A Nanobody Against a Rhodanese Domain: Substitutions at the Interface

The target is the rhodanese domain-containing protein from Saccharomycetaceae, a family of yeasts.

Target sequence: MAGQSGFWKSVSDAWNGVPVAGGDDGSRSGDDGGSGAPLPEVDFDAVCQSVRDGSAVIVDVREPAEYSVVSIPGSLNVPYTSHPDAMALQPHEFEQILGVTKPPTEGRRLVFMCASGMRANRAARVAKSAGYSDVAVYKGSMNDWVSRGGNKMKL

Starting nanobody, numbered sequentially along the chain: QVQLVESGGGSAQPGGSLRLSCAVSGSPFFILGMGWFRQAPGKQRELVARIMSISGITNYADSVKGRFTISRDNGWNTVYLQSNSLKPEDSAVYYCNVLKGSIIRESFSNYWGQGTQVTVSS

The predicted pose of the binder on its target:
């Protein structure tokens, strides 16, 4: 019997107007990552090193239209504005929605970035609450990357 | 809130083609996917095609597979339906649709355009 996975069935049901469990009183929210101590920050040189040696996963939370114009080599696009709770998704949900494999929760630091750093900080806090203990933010983000010539480097 | 405006409807001969467009404005917040539905007189509204906003995974009604193609731009500003090999039974009002929602929050909302008429005649 051909059918969609459980994930795809839930989305399909909502599209067709089928009531979904927990609609009005869905209480699970993305964690409020705006409260707490400042997250670790990395600079341009640290990001360049991470690109060279693969020591961190660079997570670009800009929307796809921004990402497609310019991006840090090897970075993963996890759009925050359209999908603010993406880092809290189960791995198979993440892959179905975003089209890429969710990073493992352990092994490498996740370095979050956006255009200027604000969305990145919010996304990093969601990831921290979802079990990623080693997260950092690239302050200045794509603005800093381009201004320092990162987009012209062969990495 | 999103706002949806369809265009590109009109008349076609059997075997002809039309390209429907939907201008999407407003916040991209939680946009999961976009789609096209249609309603013929005396019939219930039915799915034609849908596409996931980021991954681009598509799904089509059996009646249009191989003839219709859904697509969208990277900025989420426009959703297209390329409708080839048109048949008289494709005649309907076509509605653009956006699904917003979150699996984690278990909350979903559909948004609809005002519709555009497609008429296929000999």
């Amino acid at each position: 019997m051909a059918g969609q996975s459980g994930f795809w069935k839930s989305v399909s049901d909502a599209w067709n107007g089928v009531p979904v469990a927990g609609g009005d009183d869905g209480s699970r929210s993305g964690d409020d990552g705006g409260s707490g101590a400042p997250l670790p920050e990395v600079d341009f040189d640290a990001v360049c090193q991470s690109v060279r040696d693969g020591s961190a996963v660079i997570v670009d939370v800009r929307e796809p239209a921004e990402y497609s114009v310019v991006s840090i080599p090897g970075s993963l696009n996890v759009p925050y504005t359209s999908h603010p709770d993406a880092m809290a998704l189960q791995p198979h949900e993440f892959e179905q929605i975003l089209g890429v494999t969710k990073p493992p929760t352990e092994g490498r630091r996740l370095v979050f970035m956006c255009a200027s750093g604000m969305r990145a900080n919010r996304a990093a806090r969601v990831a921290k609450s979802a079990g990623y203990s080693d997260v950092a933010v690239y302050k200045g983000s794509m603005n800093d990357w381009v201004s320092r010539g990162g987009n012209k480097m062969k990495l | 809130q999103v706002q949806l405006v369809e265009s590109g409807g009109g008349s076609a001969q059997p075997g002809g083609s039309l390209r429907l467009s939907c201008a999407v404005s407003g916040s991209p917040f939680f946009i999961l996917g976009m789609g096209w539905f249609r309603q013929a007189p005396g019939k219930q509204r039915e799915l034609v095609a849908r596409i996931m906003s980021i991954s681009g995974i598509t799904n089509y009604a059996d009646s249009v597979k191989g003839r219709f193609t859904i697509s969208r731009d990277n900025g989420w500003n426009t959703v297209y339906l390329q409708s080839n090999s048109l048949k008289p039974e494709d005649s309907a009002v076509y509605y653009c649709n956006v699904l917003k929602g979150s699996i984690i929050r278990e909350s979903f909302s559909n948004y609809w355009g005002q519709g555009t008429q497609v008429t296929v005649s000999s």

Every structure and binding effect described here is computed, not measured, and however plausible it looks it remains a prediction.

The first round makes three substitutions in the starting design: Pro28→Ser and Gly33→Asp in CDR1, and Leu99→Gly in CDR3. Pro28 lightly touches the target's Thr81 and Ser82, Gly33 grazes its Trp15, and Leu99 rests against its Ala14 and Trp15. Together the changes are predicted to be severely damaging, and the parent stays as it is. The model no longer places these residues with any confidence. A likely factor is that glycine has no side chain to cover Trp15 as leucine does, though the three effects cannot be separated.

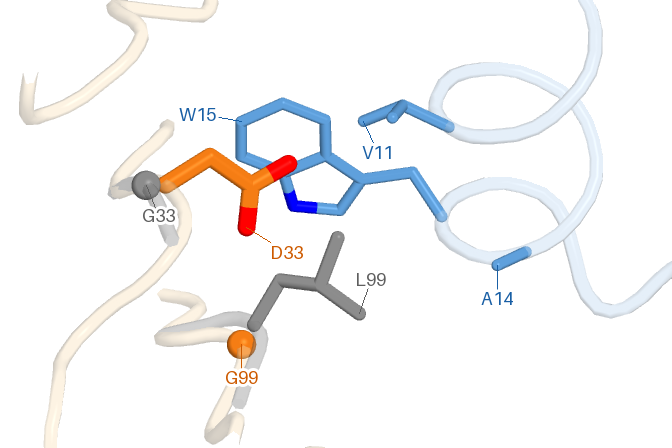
Leu99→Gly and Gly33→Asp near the target's Val11, Ala14 and Trp15, with the old side chains in gray, the new ones in orange and the target in blue. Dashes in these pictures mark polar contacts in a single prediction; the description keeps to bonds found in a majority of the models.

The next round pairs Gly33→Leu with Ser55→Pro in CDR2. Gly33 again sits at the edge of Trp15. Ser55 does more: its side chain hydrogen-bonds to the backbone of the target's Gln96, its backbone pairs with that of Ile97, and it lies against Ile97 and Leu98. Computed binding goes down sharply, so the parent is kept. No dependable placement emerges for either new residue. Proline lacks serine's hydroxyl, so the side-chain bond to Gln96 cannot survive, which probably contributes.

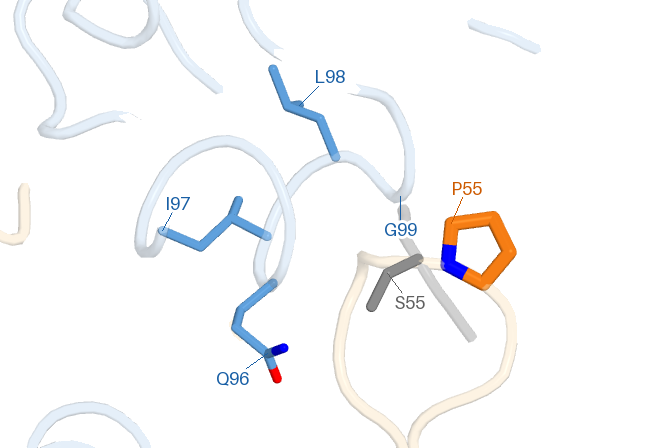
Ser55→Pro beside the target's Gln96, Ile97, Leu98 and Gly99.

Three substitutions follow: Leu32→Phe in CDR1, with Arg50→Pro and Asn59→Ile in CDR2. Leu32 has slight contact with the target's His83 and Ile97, and Asn59 with its Trp8. Arg50 hydrogen-bonds to Ser12 and lies against Trp15. The variant is expected to be a far weaker binder, and the parent is retained. Its interface is not reliably modelled. Proline has no polar side chain with which to replace arginine's bond to Ser12, a plausible part of the loss.

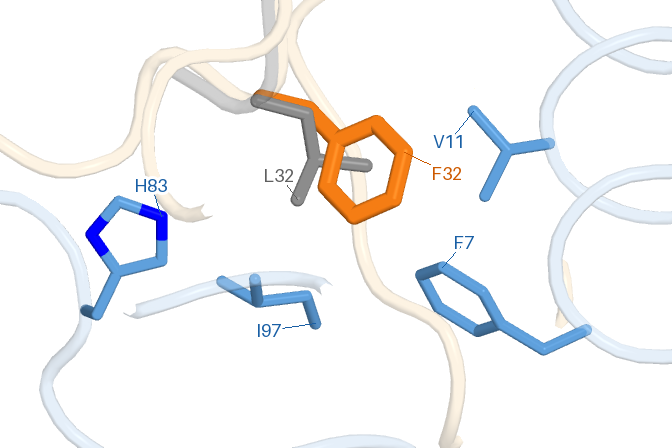
Leu32→Phe near the target's Phe7, Val11, His83 and Ile97.

Now Leu32→Gln and Gly35→Phe in CDR1 are combined with Ile104→Arg in CDR3. Leu32 and Gly35 make only light contacts, the latter with Trp15, while Ile104 nestles against the target's Asp85, Ala88 and Leu89. The set is predicted to be very harmful, and none of it is carried forward. The new side chains have no trustworthy position. Asp85 might seem to invite a positive charge, but arginine also gives up the greasy surface that isoleucine offers Ala88 and Leu89, which may matter more.

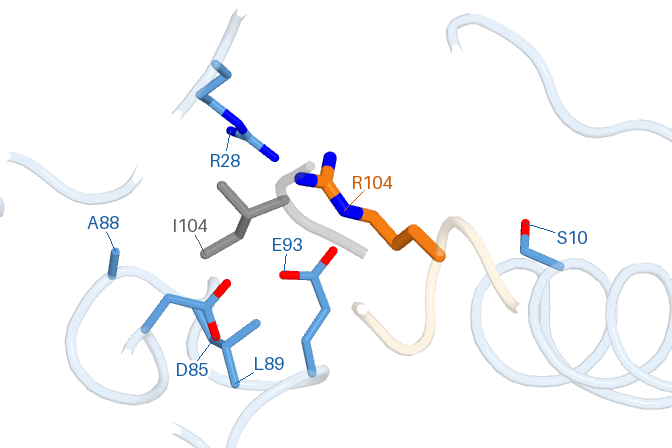
Ile104→Arg among target residues including Arg28, Asp85, Ala88, Leu89 and Glu93.

In this round Phe29→Ile in CDR1 is joined by Ile51→Ser in CDR2. Phe29 covers the target's Pro84; Ile51 only brushes Trp15. Computed binding drops heavily, leaving the parent unchanged, and the contacts of both replacements are unresolved. Isoleucine is smaller than phenylalanine and may cover Pro84 less fully, while serine swaps a greasy side chain for a polar one. Either change, or both, could be responsible.

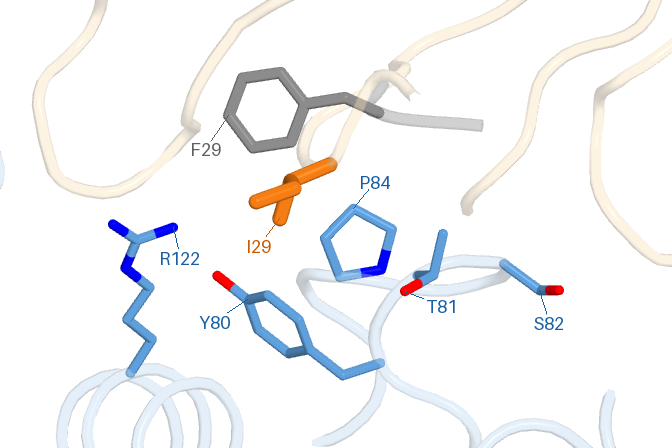
Phe29→Ile near the target's Tyr80, Thr81, Ser82 and Pro84.

Phe30→Leu in CDR1 is tried with Glu106→Phe in CDR3. Phe30 pairs backbone to backbone with the target's Ser82 and lays its ring on Pro84, whereas Glu106 has only a passing contact with Ala21. The pair is predicted to be strongly damaging, so the parent stands. Neither residue can be placed with assurance. Leucine lacks the aromatic ring that phenylalanine sets against Pro84, which may explain some of the loss.

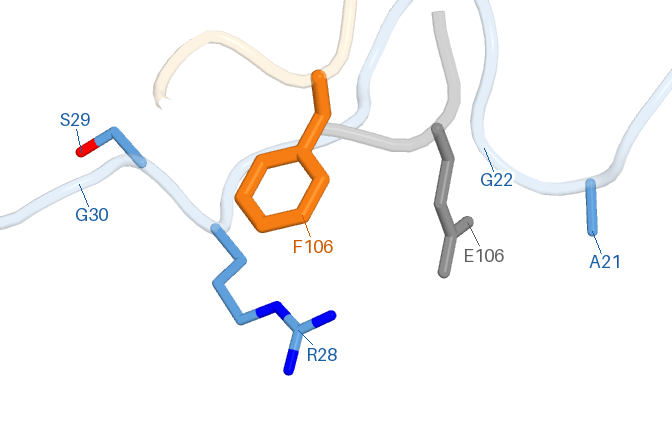
Glu106→Phe near the target's Ala21, Gly22, Arg28, Ser29 and Gly30.

The following round works entirely in CDR3, with Ile104→Gln and Glu106→Thr. As before, Ile104 covers Asp85, Ala88 and Leu89, and Glu106 lightly meets Ala21. The double variant is expected to be a much weaker binder and is set aside. Its modelled contacts are too uncertain to read. Glutamine is uncharged but still polar, so a poor match with Ala88 and Leu89 is a reasonable inference.

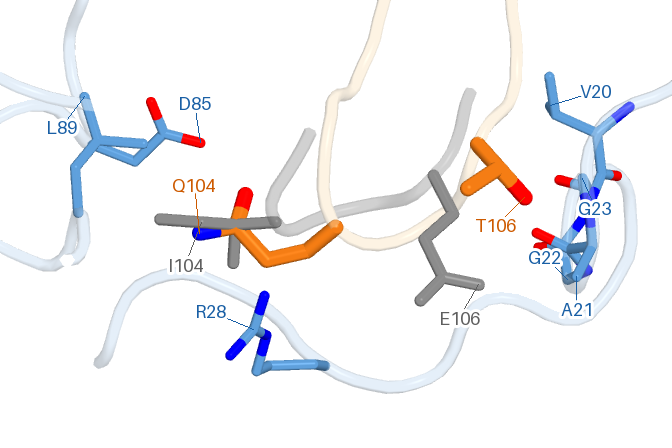
Ile104→Gln and Glu106→Thr near target residues including Ala21, Arg28, Asp85 and Leu89.

Phe30→Tyr is next, together with Glu106→Gly. The parent's Phe30 has its backbone pairing with Ser82 and its ring on Pro84; Glu106 has its faint touch on Ala21. This combination is predicted to be advantageous, and both substitutions enter the parent. Tyr30 keeps the earlier contacts and also reaches the target's Asp85, while Gly106 has no lasting contact. Tyrosine's hydroxyl adds a polar group that may suit the neighborhood of Asp85, but the benefit cannot be assigned to either change alone.

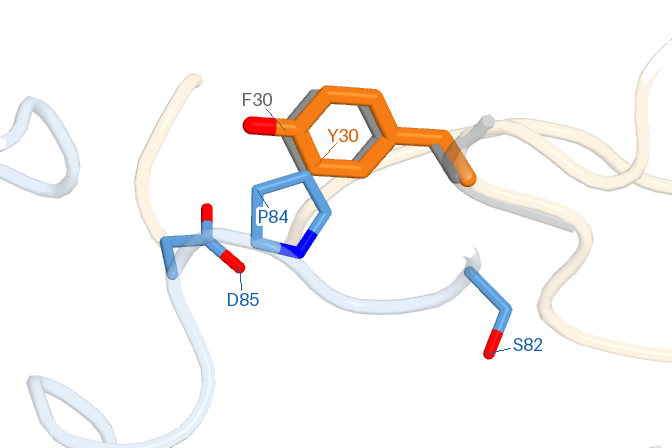
Phe30→Tyr beside the target's Ser82, Pro84 and Asp85.

From this new parent, Tyr30→Phe returns the earlier residue, accompanied by Leu99→Ile and Arg105→Ser in CDR3. Tyr30 touches Ser82, Pro84 and Asp85, Leu99 covers Ala14 and Trp15, and Arg105 just meets Asp85. Computed binding goes down by a wide margin, and the parent keeps its tyrosine. The model gives no clear arrangement for the three. Losing arginine's positive charge near Asp85 is one possible cause, but the contacts do not settle the matter.

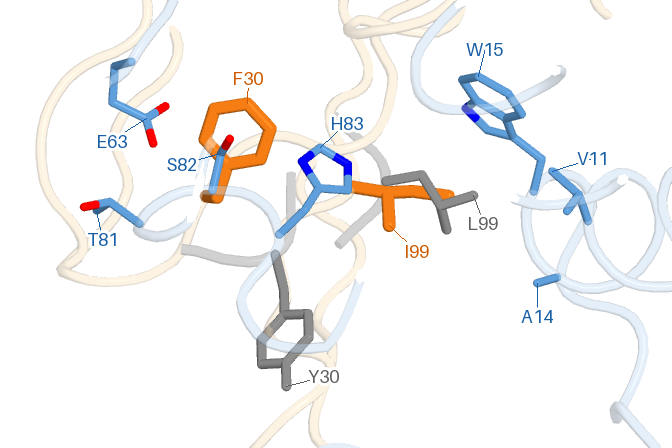
Tyr30→Phe and Leu99→Ile near target residues including Ala14, Trp15, Ser82 and His83.

Ser53→Asp in CDR2 and Phe108→Tyr in CDR3 come together. Ser53 has a slight contact with the target's His83, and Phe108 fits against Ala14 and Val20. The result is predicted to be highly unfavorable, and the parent is preserved. No firm contacts can be read for the variant. Tyrosine is nearly the shape of phenylalanine but brings a polar hydroxyl toward a greasy patch, which may be unwelcome; the added charge at 53 may also contribute.

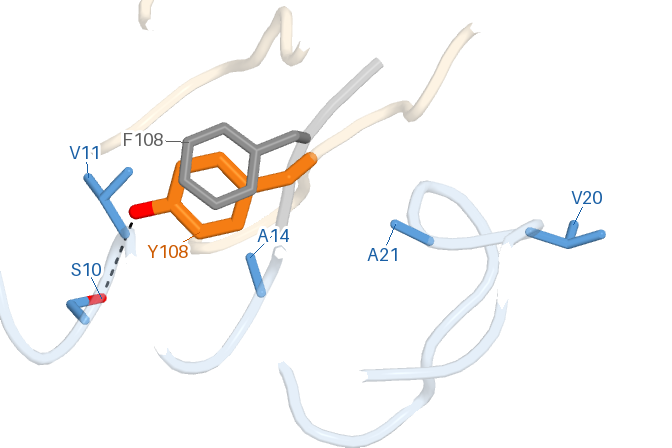
Phe108→Tyr near the target's Ser10, Val11, Ala14, Val20 and Ala21.

Attention returns to Leu32, now changed to tyrosine, alongside Arg50→His. In the current parent Leu32 lies against the target's Val11 and Ile97, and Arg50 against Ser12 and Trp15. The variant is expected to be a far weaker binder, so both original residues remain. Their replacements lack a settled position in the model. Tyrosine is bulkier and more polar than leucine, and histidine is shorter than arginine; either difference could hurt.

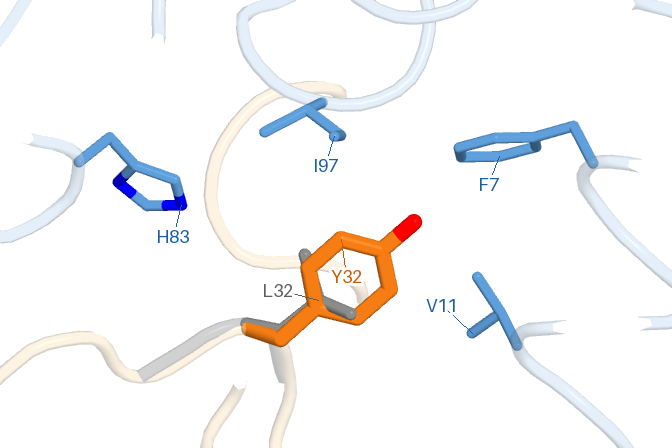
Leu32→Tyr near the target's Phe7, Val11, His83 and Ile97.

Pro28→Thr, Ile54→Phe and Asn59→Tyr make up another round. Pro28 skims Thr81 and Ser82, Ile54 in CDR2 sits against the target's Pro64, His83 and Leu98, and Asn59 has no steady contact. Predicted binding suffers greatly, and the parent is untouched. The model leaves the new contacts undefined. Phenylalanine is larger than isoleucine and may crowd the site at 54, though its two companions cloud that reading.

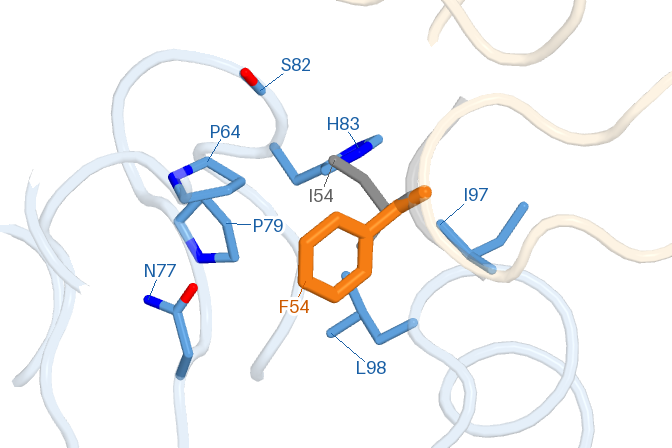
Ile54→Phe near target residues including Pro64, Pro79, His83, Ile97 and Leu98.

Tyr30→Phe is tested again, this time with Leu32→Ile. Tyr30 makes its backbone pairing with Ser82 and meets Pro84 and Asp85; Leu32 covers Val11 and Ile97. The pair is predicted to be markedly harmful, and the parent holds. Here the contacts can be followed. Phe30 keeps Pro84 but loses the other two, and Ile32 retains only a light touch on Ile97. Ser102 also loses its hydrogen bond to Asp85, while Phe29 gains contact with Thr81. The missing hydroxyl at 30 may weaken the fit near Asp85.

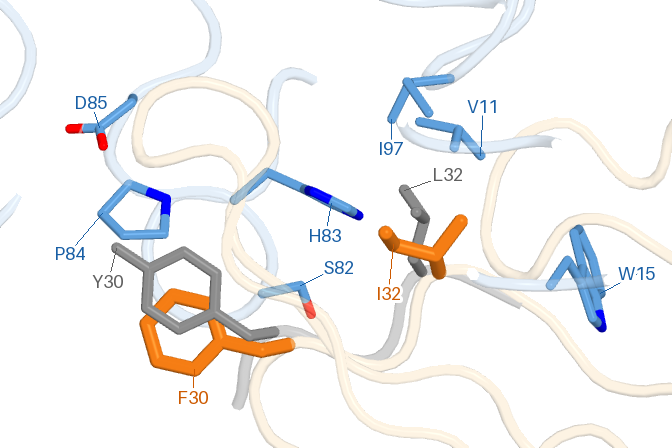
Tyr30→Phe and Leu32→Ile near target residues including Val11, Ser82, Pro84, Asp85 and Ile97.

Phe29→Arg, Ile54→Leu and Gly106→Glu are then introduced together. Phe29 covers Pro84, Ile54 meets Pro64, His83 and Leu98, and Gly106 has no steady partner. Computed binding goes up, and all three join the parent. Arg29 still lies on Pro84, Leu54 exchanges Pro64 for Pro79 while keeping its other contacts, and Glu106 lightly touches Val20 and Ala21. Asn74 now meets Pro64 and Ala65, although Tyr30 lets go of Asp85. Leucine preserves the greasy character at 54, but the contacts do not show which substitution helps.

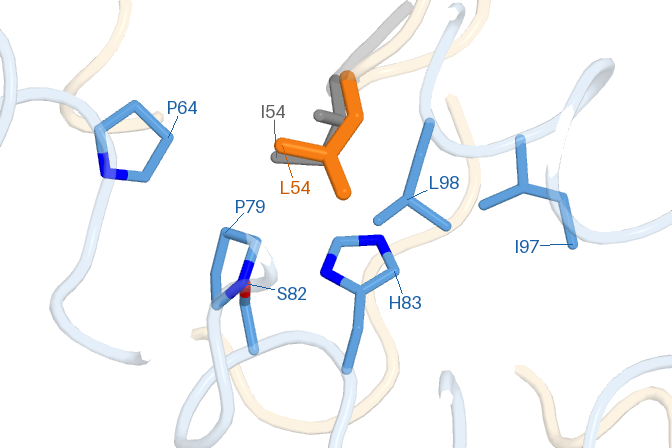
Ile54→Leu near the target's Pro64, Pro79, Ser82, His83, Ile97 and Leu98.

A further trio is Ser55→Lys and Ile57→Thr in CDR2 with Ile104→Val in CDR3. Ser55 bonds through its side chain to the backbone of Gln96 and through its own backbone to Ile97; Ile57 covers Gln96, and Ile104 covers Asp85, Ala88 and Leu89. The trio is predicted to be seriously damaging, and the parent does not change. Lys55 keeps the Ile97 pairing and rests on Gln96 and Gly99, but the side-chain bond is gone. Thr57 has no steady contact, and Val104 no longer reaches Leu89. Ile31 gains a backbone bond with Ser82, evidently without making up the difference. Valine's smaller size could account for the lost contact at 104.

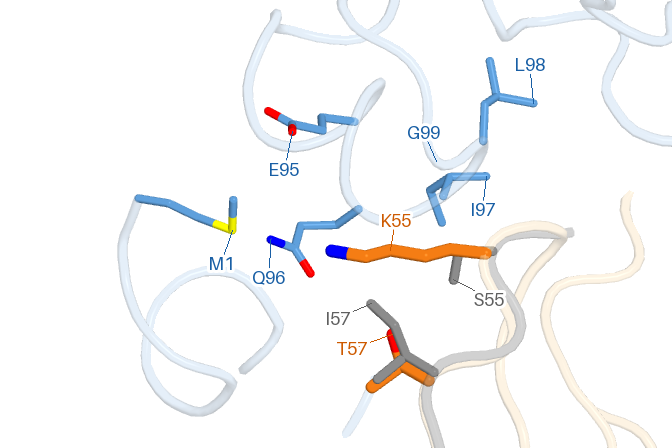
Ser55→Lys and Ile57→Thr near target residues including Gln96, Ile97, Leu98 and Gly99.

Ser53→Arg is paired with Asn59→Leu, both in CDR2. Ser53 now hydrogen-bonds to the target's His83, while Asn59 has no steady contact. The variant is expected to be a considerably weaker binder, and the parent keeps both residues. Its contacts remain unclear. Arginine is much larger than serine and carries a charge, so it may not fit the place where serine meets His83.

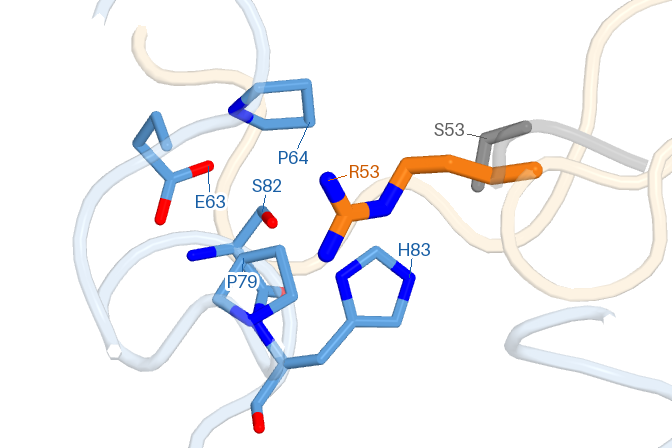
Ser53→Arg near the target's Glu63, Pro64, Pro79, Ser82 and His83.

The best design overall is therefore the parent carrying Phe29→Arg, Phe30→Tyr and Ile54→Leu, with position 106 back to its original glutamate. It is predicted to bind far better than the starting nanobody, with moderate confidence in its modelled interface.

Best design: QVQLVESGGGSAQPGGSLRLSCAVSGSPRYILGMGWFRQAPGKQRELVARIMSLSGITNYADSVKGRFTISRDNGWNTVYLQSNSLKPEDSAVYYCNVLKGSIIRESFSNYWGQGTQVTVSS

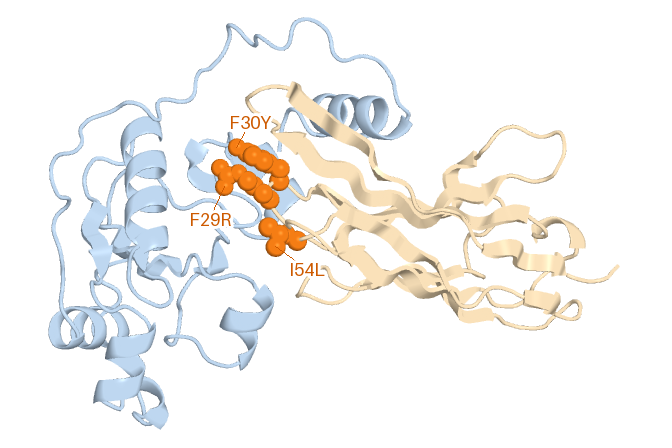
The whole complex, with the target in pale blue, the nanobody in pale orange and the side chains that differ from the start as orange spheres.

The predictions favor a binder that offers this target a largely greasy surface with a few well-placed polar groups. In CDR3, Leu99 faces Trp15, Ile103 and Ile104 cover the stretch around Ala88 and Leu89, and Phe108 fills in by Ala14 and Val20. In CDR1, Leu32 serves Ile97. Every set that replaces Leu32, Leu99, Ile104 or Phe108 is predicted to do much worse, even when the new residue is similar, so these are positions to keep greasy and to alter cautiously. At 54, leucine appears in an improved design and phenylalanine in a poor one, which hints at a medium-sized greasy side chain.

The polar needs are specific. Ser55 bonds to the Gln96 backbone, Arg50 to Ser12 and Ser53 to His83, and no replacement tried at these sites fares well. Position 30 seems to want an aromatic ring, preferably tyrosine, while 29 accepts arginine over Pro84. Glycine and glutamate at 106 both occur in improved designs, so that site looks more forgiving, though phenylalanine and threonine appear only in poor ones. What to avoid, on this evidence, is proline at 50 or 55, charge at 53 or 104, and any side chain added at Gly33. Asn59 also resists replacement for reasons its sparse contacts do not explain. Because every round combines substitutions, these are leanings for single positions, not isolated effects.